# Designing a minibinder for a 3D domain-containing protein from Bacillaceae

Target sequence: MAKAKEEEKAREIAKAKEEEKAREIAKAKEEERAKEVSKNNIESAKRELTVVATAYTADPSENGTYGGRVLTAMGHDLTANPNMRIIAVDPKVIPLGSKVWVEGYGEAIAGDTGSAIKGNRIDVLMGSKSKAMNWGRQTVKVKIL

Starting binder sequence: GPETPEERRARIYRDYVKPKFQELFALLQEAQARAEEEGSEEGRREADAIRAEMTAMALEAEARGLAPPPHRQ

In silico complex, binder last:
């Protein structure tokens, strides 16, 4: 009686572990597939630019506000989403809404503008002033996806 | 007190401009996904047209003094 019950529990535990492993394998396979799609998009990018990139934060000391909130040109609420992967661009150079890849920053949306962000110049959003200072001012590639 | 000109511009942006950007961006995400997944030339053209419209809207809002204040750099 006690031995058979222990064996039944062991089978149930083993089955649960196999099901969990199967779910983890499926999740890892989906993640690998998503990484491959992203890699292919970057390699087939429509246009490539070289830009000077600085960084900014959602701090009101760096930005003006609408109704007490720091908004992007497209209306994203950066006060609520300070770690959003978004960049400021010159819309005449990189159309707003463009999906981009920025060397050293990753994939982002061209969703903002800035008074000094003209030509081959961008500003990348960082979640903190420390991260923005560490980014500094760099010349990087941008691929418009 | 009475609404300042800056408060009026912020209200007009919030009520009329921002929702249209949000609508267009959602449509853009869908068109971009179709272009990427299906290899659809029509999806790519639709996405390009939406980005052009959003860019034109942003430039128009800026010209009318309705754009959100730009960040200081």
């Amino acid at each position: 009686m006690a031995k058979a019950k222990e064996e039944e529990k062991a089978r149930e535990i083993a089955k649960a572990k196999e099901e969990e492993k199967a779910r983890e394998i499926a999740k890892a396979k989906e993640e690998e597939r998503a990484k491959e799609v992203s890699k292919n998009n970057i390699e087939s990018a429509k246009r490539e630019l070289t830009v000077v990139a600085t960084a900014y934060t959602a701090d009101p000391s760096e930005n003006g506000t609408y109704g007490g909130r720091v908004l992007t040109a497209m209306g994203h609420d950066l006060t609520a989403n300070p770690n959003m992967r978004i960049i400021a661009v010159d819309p005449k150079v990189i159309p707003l809404g463009s999906k981009v890849w920025v060397e050293g920053y990753g994939e982002a949306i061209a969703g903002d503008t800035g008074s000094a962000i003209k030509g081959n110049r961008i500003d990348v959003l960082m979640g903190s002033k420390s991260k923005a200072m560490n980014w500094g001012r760099q010349t990087v590639k941008v691929k418009i996806l | 007190g009475p609404e300042t000109p800056e408060e009026r511009r912020a209200r007009i942006y919030r009520d009329y401009v921002k929702p249209k950007f949000q609508e267009l961006f959602a449509l853009l995400q869908e068109a971009q996904a179709r272009a990427e997944e299906e290899g659809s030339e029509e999806g790519r053209r639709e996405a390009d047209a939406i980005r052009a419209e959003m860019t034109a809207m942003a430039l128009e809002a800026e010209a009318r003094g309705l754009a959100p204040p730009p960040h200081r750099q």

All structures and binding outcomes here are computed predictions, not measurements.

## Design 1: Arg9→Pro/Glu36→Tyr

In the binder's first helix, Arg9 grazes target Tyr66 and Glu36 forms a salt bridge with target Lys99. What does replacing both do?

Result: The design is expected to be a weaker binder, so the starting sequence remains the current lead. Tyr36 gives up the bridge and only brushes target Asn41. That loss may matter, as may proline's tendency to disrupt helices.

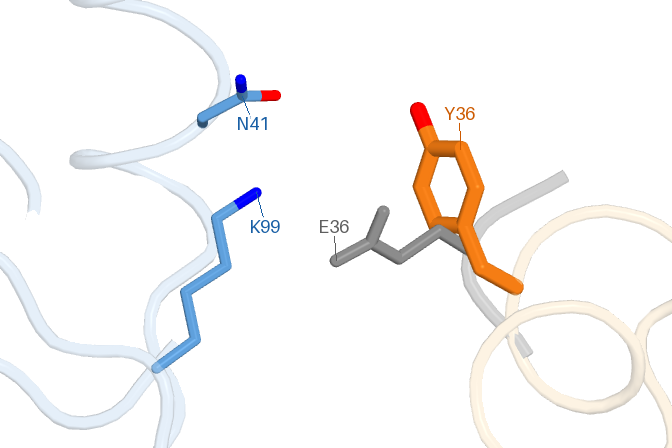
Glu36→Tyr near target Asn41 and Lys99, with the old side chain gray, the new one orange and target residues blue. These views use one predicted model apiece and draw its polar contacts as dashes; some don't hold up in repeat predictions, and the text doesn't count them.

## Design 2: Lys18→Arg/Met54→Leu

Lys18, in the first helix, rests against target Gly75; Met54, in the second, meets target Met74. Do these conservative mutations matter?

Result: A stronger binder is expected, and it becomes the current lead. Arg18 adds contact with target Leu71 and a hydrogen bond to Gly75's backbone, while Leu54 still meets Met74. Arginine's reach plausibly helps, though either mutation could be responsible.

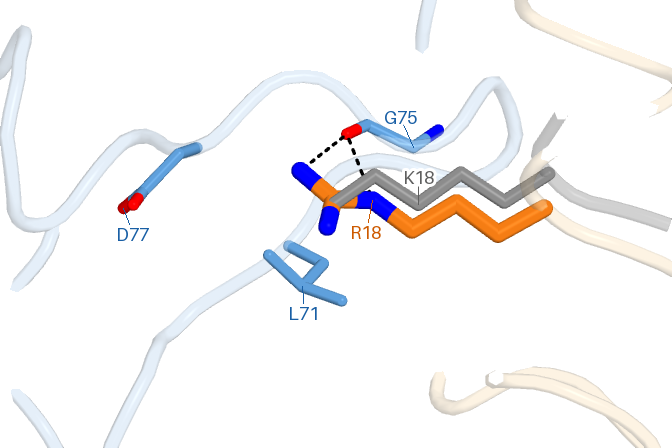
Lys18→Arg beside target Leu71, Gly75 and Asp77.

## Design 3: Arg18→His/Gln22→Leu

Arg18 engages target Leu71 and Gly75, while nearby Gln22 has no lasting target partner. How do histidine and leucine compare?

Result: This is expected to be a much weaker binder than the current lead. The shorter His18 keeps the Gly75 hydrogen bond but misses Leu71, and Leu22 finds no partner. Lost reach may contribute, but scarcely explains so large a drop.

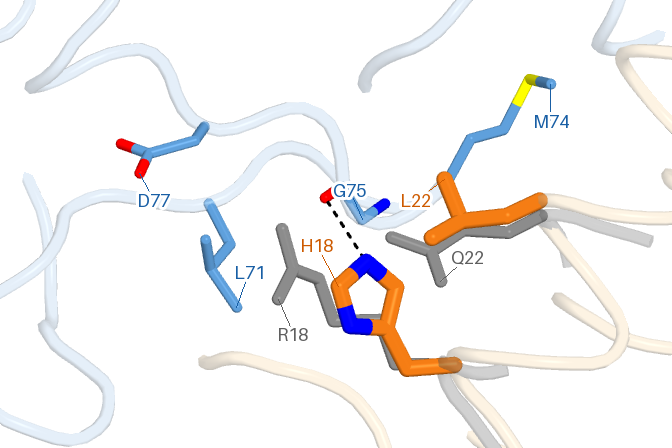
Arg18→His/Gln22→Leu near target Leu71, Met74 and Gly75.

## Design 4: Tyr13→Leu/Arg18→Trp/Glu36→Leu/Pro70→Tyr

On the target, first-helix Tyr13 touches Tyr66 and Leu71, Arg18 holds Leu71 and Gly75, and Glu36 bonds with Asn41 and Lys99. Pro70, in the binder's tail loop, meets target Gly114. What follows from changing all four?

Result: Expect a weaker binder; the current lead stands. Trp18 spreads across target Tyr66, Leu71, Met74 and Gly75, but Leu13 loses Leu71, Leu36 loses the salt bridge and Tyr70 leaves Gly114. Those losses may outweigh the broader contact.

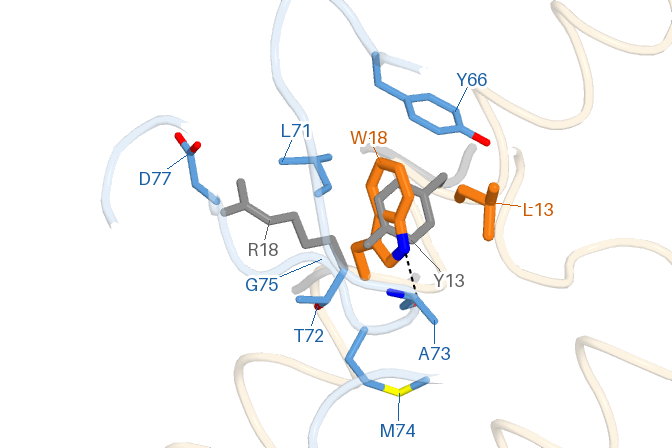
Arg18→Trp/Tyr13→Leu beside target Tyr66 and the Leu71–Gly75 loop.

## Design 5: Thr55→Ile

Thr55, in the second helix, touches target Pro91 and hydrogen-bonds to target Leu96's backbone. What happens with isoleucine?

Result: The expectation is a much weaker binder, and the current lead is kept. The model cannot place this design reliably, so its contacts are unknown. Isoleucine is bulkier and has no hydroxyl, suggesting that this site needs a small hydrogen-bonding side chain.

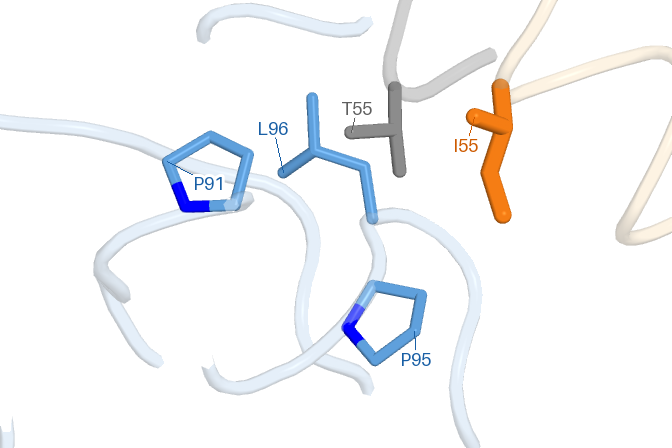
Thr55→Ile near target Pro91, Pro95 and Leu96.

## Design 6: Ala67→Leu

Ala67, in the tail, hydrogen-bonds through its backbone to target Tyr66. What does a larger side chain do?

Result: Leucine is expected to make a stronger binder, which becomes the current lead. Leu67 keeps that bond and reaches target Ala73, while binder Tyr13 gains hydrogen bonds to the backbone of target Thr72 and Ala73. A moderate hydrophobic group probably fills spare room and steadies this patch.

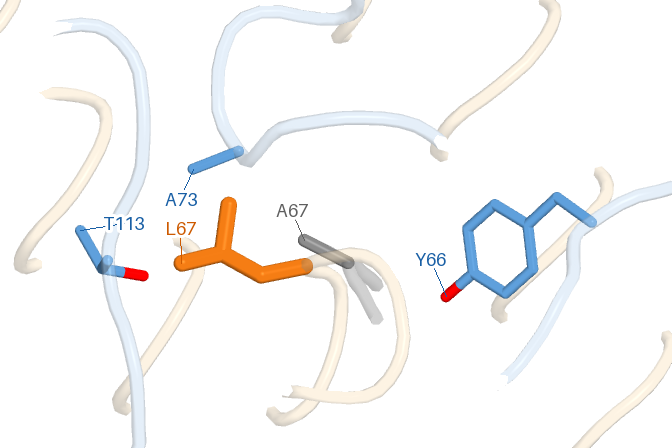
Ala67→Leu near target Tyr66, Ala73 and Thr113.

## Design 7: Leu67→Trp

Leu67 touches target Ala73 and bonds through its backbone to target Tyr66. How does tryptophan fare here?

Result: It is expected to give a much weaker binder, so leucine stays. Trp67 touches target Ala73 and Thr113, but the Tyr66 bond disappears, as do the hydrogen bonds from binder Tyr13 and Arg18 to target Gly75. The large ring probably crowds its neighbours out of position.

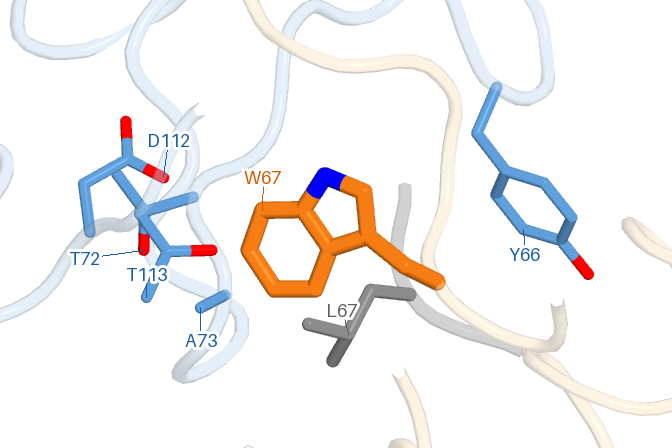
Leu67→Trp near target Tyr66, Ala73 and Thr113.

## Design 8: Ala10→Arg

Ala10, in the first helix, lies against target Tyr66. What does a long, charged side chain change?

Result: The design is expected to be a comparable binder, and the current lead is retained. Arg10 keeps that contact and hydrogen-bonds to target Thr65's backbone, but binder Leu67 loses its bond to Tyr66. Gains and losses may cancel.

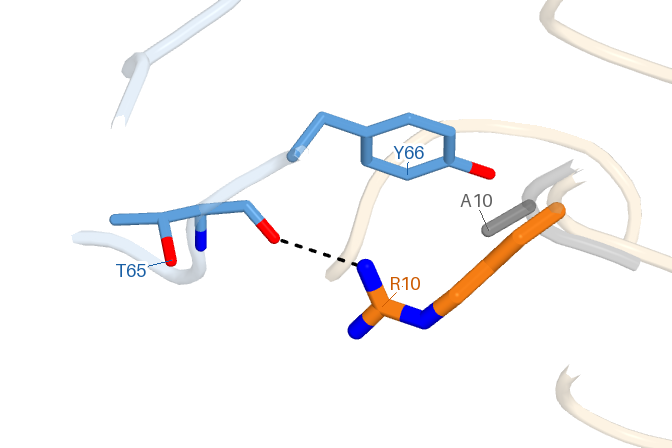
Ala10→Arg beside target Thr65 and Tyr66.

## Design 9: Leu28→Arg/Glu36→Trp/Asp48→Gln/His71→Arg

Leu28 touches target Gly97, while Glu36 and second-helix Asp48 form salt bridges with target Lys99 and Lys46. In the tail, His71 meets target Tyr56, Asn63 and Asp123. What comes of rearranging these charges?

Result: A much weaker binder is expected, leaving the current lead in place. Arg71 forms salt bridges with target Asp112 and Asp123, and Arg28 still touches Gly97, but Trp36 and Gln48 forfeit both lysine bridges. Removing acids and adding a positive charge near those lysines is a plausible cause, though no mutation is isolated.

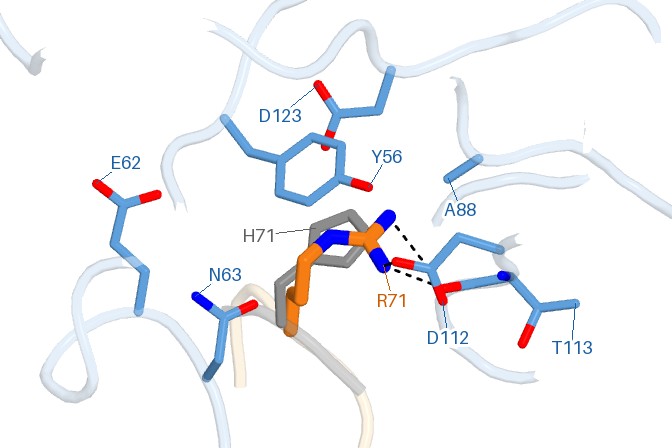
His71→Arg near target Tyr56, Asn63, Asp112 and Asp123.

## Design 10: Leu66→Lys/Leu67→His

Both tail leucines hydrogen-bond through their backbones to target Tyr66, and Leu67 also touches target Ala73. What do polar replacements do?

Result: The pair is expected to yield a much weaker binder and is dropped. Lys66 disengages, and His67 only skims target Tyr66 and Thr113. Both backbone bonds vanish, suggesting that the leucines help position the main chain.

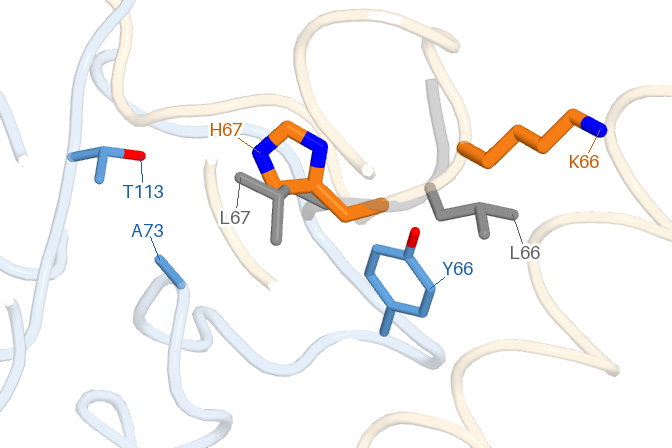
Leu66→Lys/Leu67→His near target Tyr66, Ala73 and Thr113.

## Design 11: Leu28→Lys

Leu28, in the first helix, rests against target Gly97. How does lysine compare?

Result: Expect a binder about as strong as the current lead, which is kept. Lys28 hydrogen-bonds to Gly97's backbone, perhaps making up for leucine's nonpolar contact. This suggests that a positive charge here does not by itself explain Design 9.

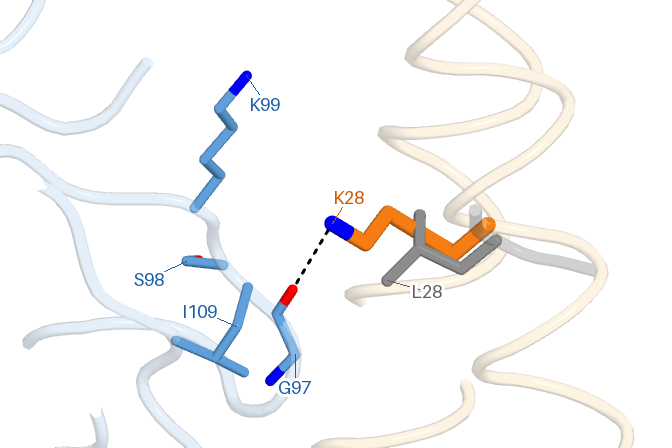
Leu28→Lys near target Gly97, Ser98 and Lys99.

## Design 12: Tyr13→Leu/Arg51→Tyr

Tyr13 touches target Tyr66 and hydrogen-bonds to the backbone of target Thr72, Ala73 and Gly75. Second-helix Arg51 lies against target Gly97 and Ser98, near the like-charged target Lys46. What does this double mutation do?

Result: This is expected to be a much weaker binder, with no trustworthy placement on the target. The current lead stands. Leucine cannot make Tyr13's side-chain hydrogen bonds, but Design 4 still docks with Leu13, so Tyr51 may share the cost despite removing a repulsion.

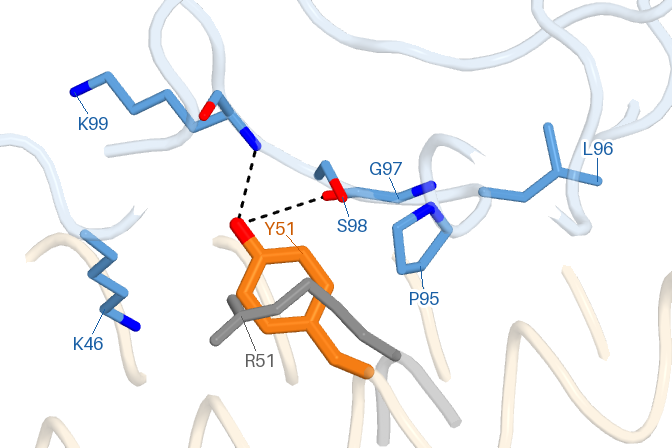
Arg51→Tyr near target Lys46, Gly97 and Ser98.

## Design 13: Pro68→Phe

Pro68, in the tail, nestles against target Tyr66, Leu71 and Ala73. What happens with an aromatic ring there?

Result: Phenylalanine is expected to produce a much weaker binder, so proline stays. Phe68 retains only Tyr66, and binder Leu67 loses its backbone bond to that residue. Proline's compact, rigid ring probably both fits the site and shapes the tail.

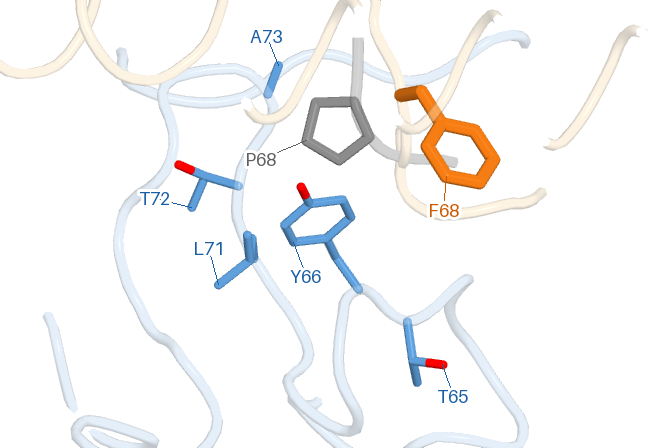
Pro68→Phe near target Tyr66, Leu71 and Ala73.

## Design 14: Thr55→Ser/Ala61→Met/Glu62→Gln/Pro69→Ser

In the second helix, Thr55 engages target Pro91 and Leu96, Ala61 has no regular partner, and Glu62 forms a salt bridge with target Lys118. Pro69, in the tail, touches target Gly64 and Tyr66. What is the combined effect?

Result: The design is expected to be a stronger binder, and all four mutations enter the current lead. Ser55 keeps threonine's contacts, including the Leu96 hydrogen bond, consistent with a need for a small hydroxyl side chain. Gln62 hydrogen-bonds to Lys118, Met61 stays unengaged and Ser69 merely grazes Gly64. These contacts do not explain the gain.

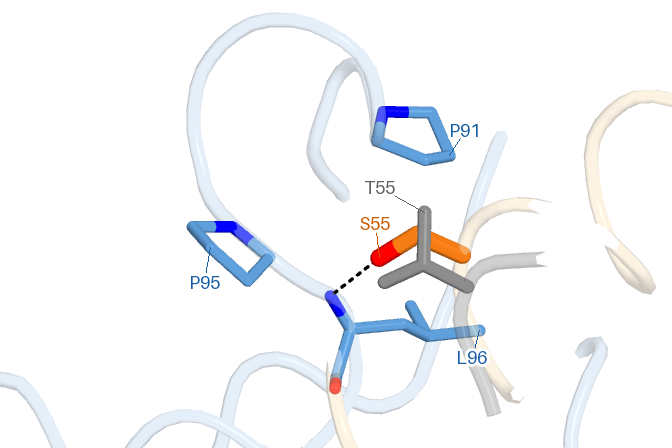
Thr55→Ser near target Pro91, Pro95 and Leu96.

## Design 15: Gln32→Asp/Gln73→Arg

First-helix Gln32 brushes target Gly97 and Lys99, and the binder's terminal Gln73 has no settled contact. Does adding charges matter?

Result: An equally strong binder, or nearly so, is expected, and the current lead is unchanged. Asp32 only grazes Lys99 and Arg73 stays free, so both positions seem peripheral.

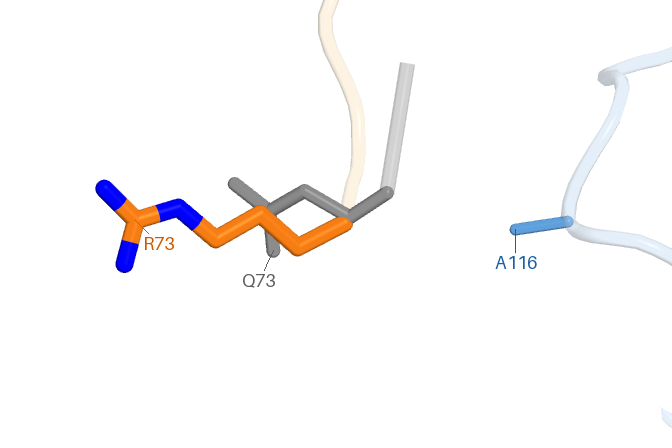
Gln73→Arg with target Ala116.

## Design 16: Leu54→His/Pro68→Asp

Leu54 touches target Met74 and Leu96, while Pro68 meets target Tyr66, Leu71 and Ala73. How do polar side chains fare at these sites?

Result: They are expected to make a much weaker binder and are not adopted. The binder settles into a different position. His54 hydrogen-bonds to Met74's backbone and touches target His76 but leaves Leu96, and Asp68 disengages. Both sites probably prefer nonpolar groups, though their effects cannot be separated.

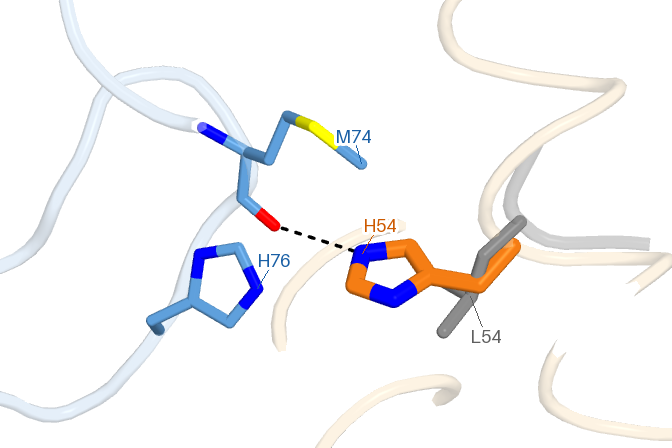
Leu54→His near target Met74 and His76, with the old binder superimposed on the new pose.

## Design 17: Arg18→Leu/Leu54→Met/Gln62→Glu/Pro68→Leu

On the target, Arg18 holds Leu71 and Gly75, Leu54 touches Met74 and Leu96, Gln62 bonds to Lys118, and Pro68 meets Tyr66, Leu71 and Ala73. What do two new leucines and two reversions do?

Result: A weaker binder is expected, so the current lead holds. Glu62 regains its salt bridge, but Leu18 loses Gly75, Met54 loses Met74 and Leu68 loses its hold on the target. Being hydrophobic seems insufficient at position 68, although any of these losses could contribute.

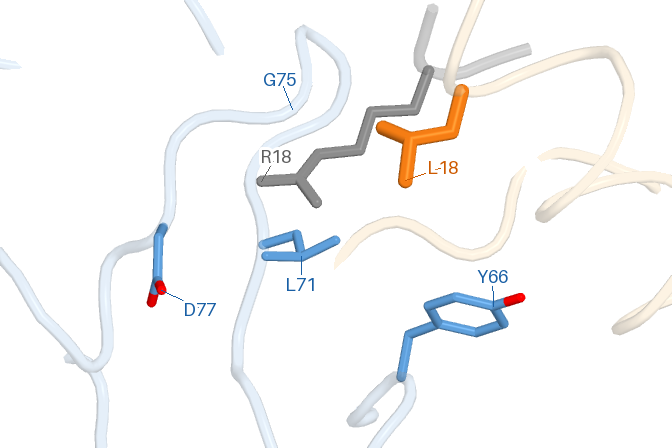
Arg18→Leu near target Tyr66, Leu71 and Gly75.

## Design 18: Tyr13→Phe/Phe21→Ala/Phe25→Tyr/Arg72→Gln

Tyr13 hydrogen-bonds to the backbone of target Thr72, Ala73 and Gly75. Along the same helix, Phe21 touches target Ala73 and Met74, and Phe25 touches target Met74 and Ile109. Tail residue Arg72 grazes target Ser115. How does this set fare?

Result: It is expected to be a weaker binder than the current lead, which stays. Phe13 still lies against the target but lacks the hydroxyl for those bonds, and Ala21 loses Ala73. Tyr25 keeps its contacts, while Gln72 remains marginal. The missing hydroxyl and the lost ring at position 21 are the likeliest causes.

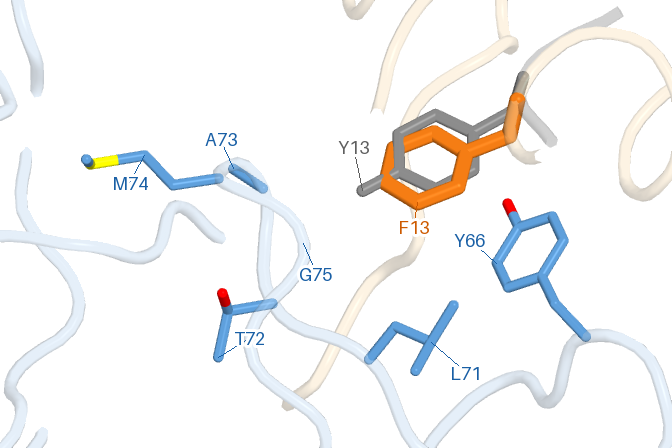
Tyr13→Phe beside target Tyr66 and the Leu71–Gly75 loop.

## The best design and what the target wants

Design 14 is the best overall, carrying Lys18→Arg/Met54→Leu/Thr55→Ser/Ala61→Met/Glu62→Gln/Ala67→Leu/Pro69→Ser. It is expected to be a much stronger binder than the starting sequence, and its interface is predicted with confidence.

Final binder sequence: GPETPEERRARIYRDYVRPKFQELFALLQEAQARAEEEGSEEGRREADAIRAELSAMALEMQARGLLPSPHRQ

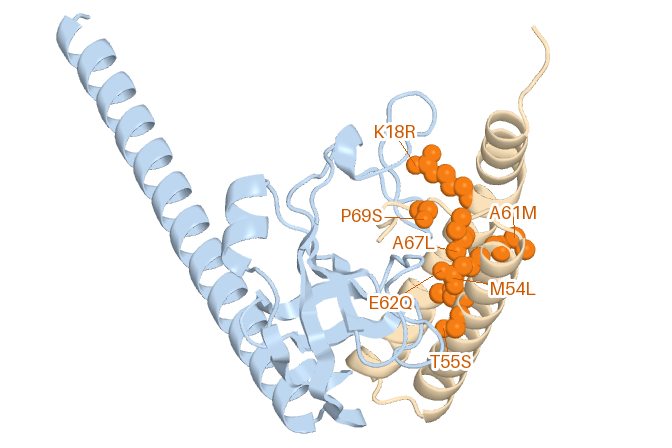
The final complex, with the target pale blue, the binder pale orange and side chains that differ from the start as orange spheres.

The predictions favor a binder that grips the target's loop from Tyr66 to Gly75 with both hydrogen bonds and close-fitting nonpolar groups. Binder Tyr13 supplies a hydroxyl for the exposed backbone, and Arg18 reaches both target Leu71 and Gly75. Binder Phe21, Phe25 and Leu54 surround target Met74. In the tail, the favored pairing is a medium hydrophobic residue at 67, such as leucine, with proline at 68.

Elsewhere, the predictions favor serine or threonine at binder position 55, bonding to target Leu96's backbone, and acids at 36 and 48 facing target Lys99 and Lys46, although those acids are only ever changed alongside other residues. Binder positions 10, 28, 32 and 73 tolerate the replacements tried.

The clearest mutations to avoid are isoleucine at 55, tryptophan at 67 and phenylalanine at 68. Designs with polar replacements at 54 or 66–68, or without Tyr13's hydroxyl, are also predicted to bind more weakly.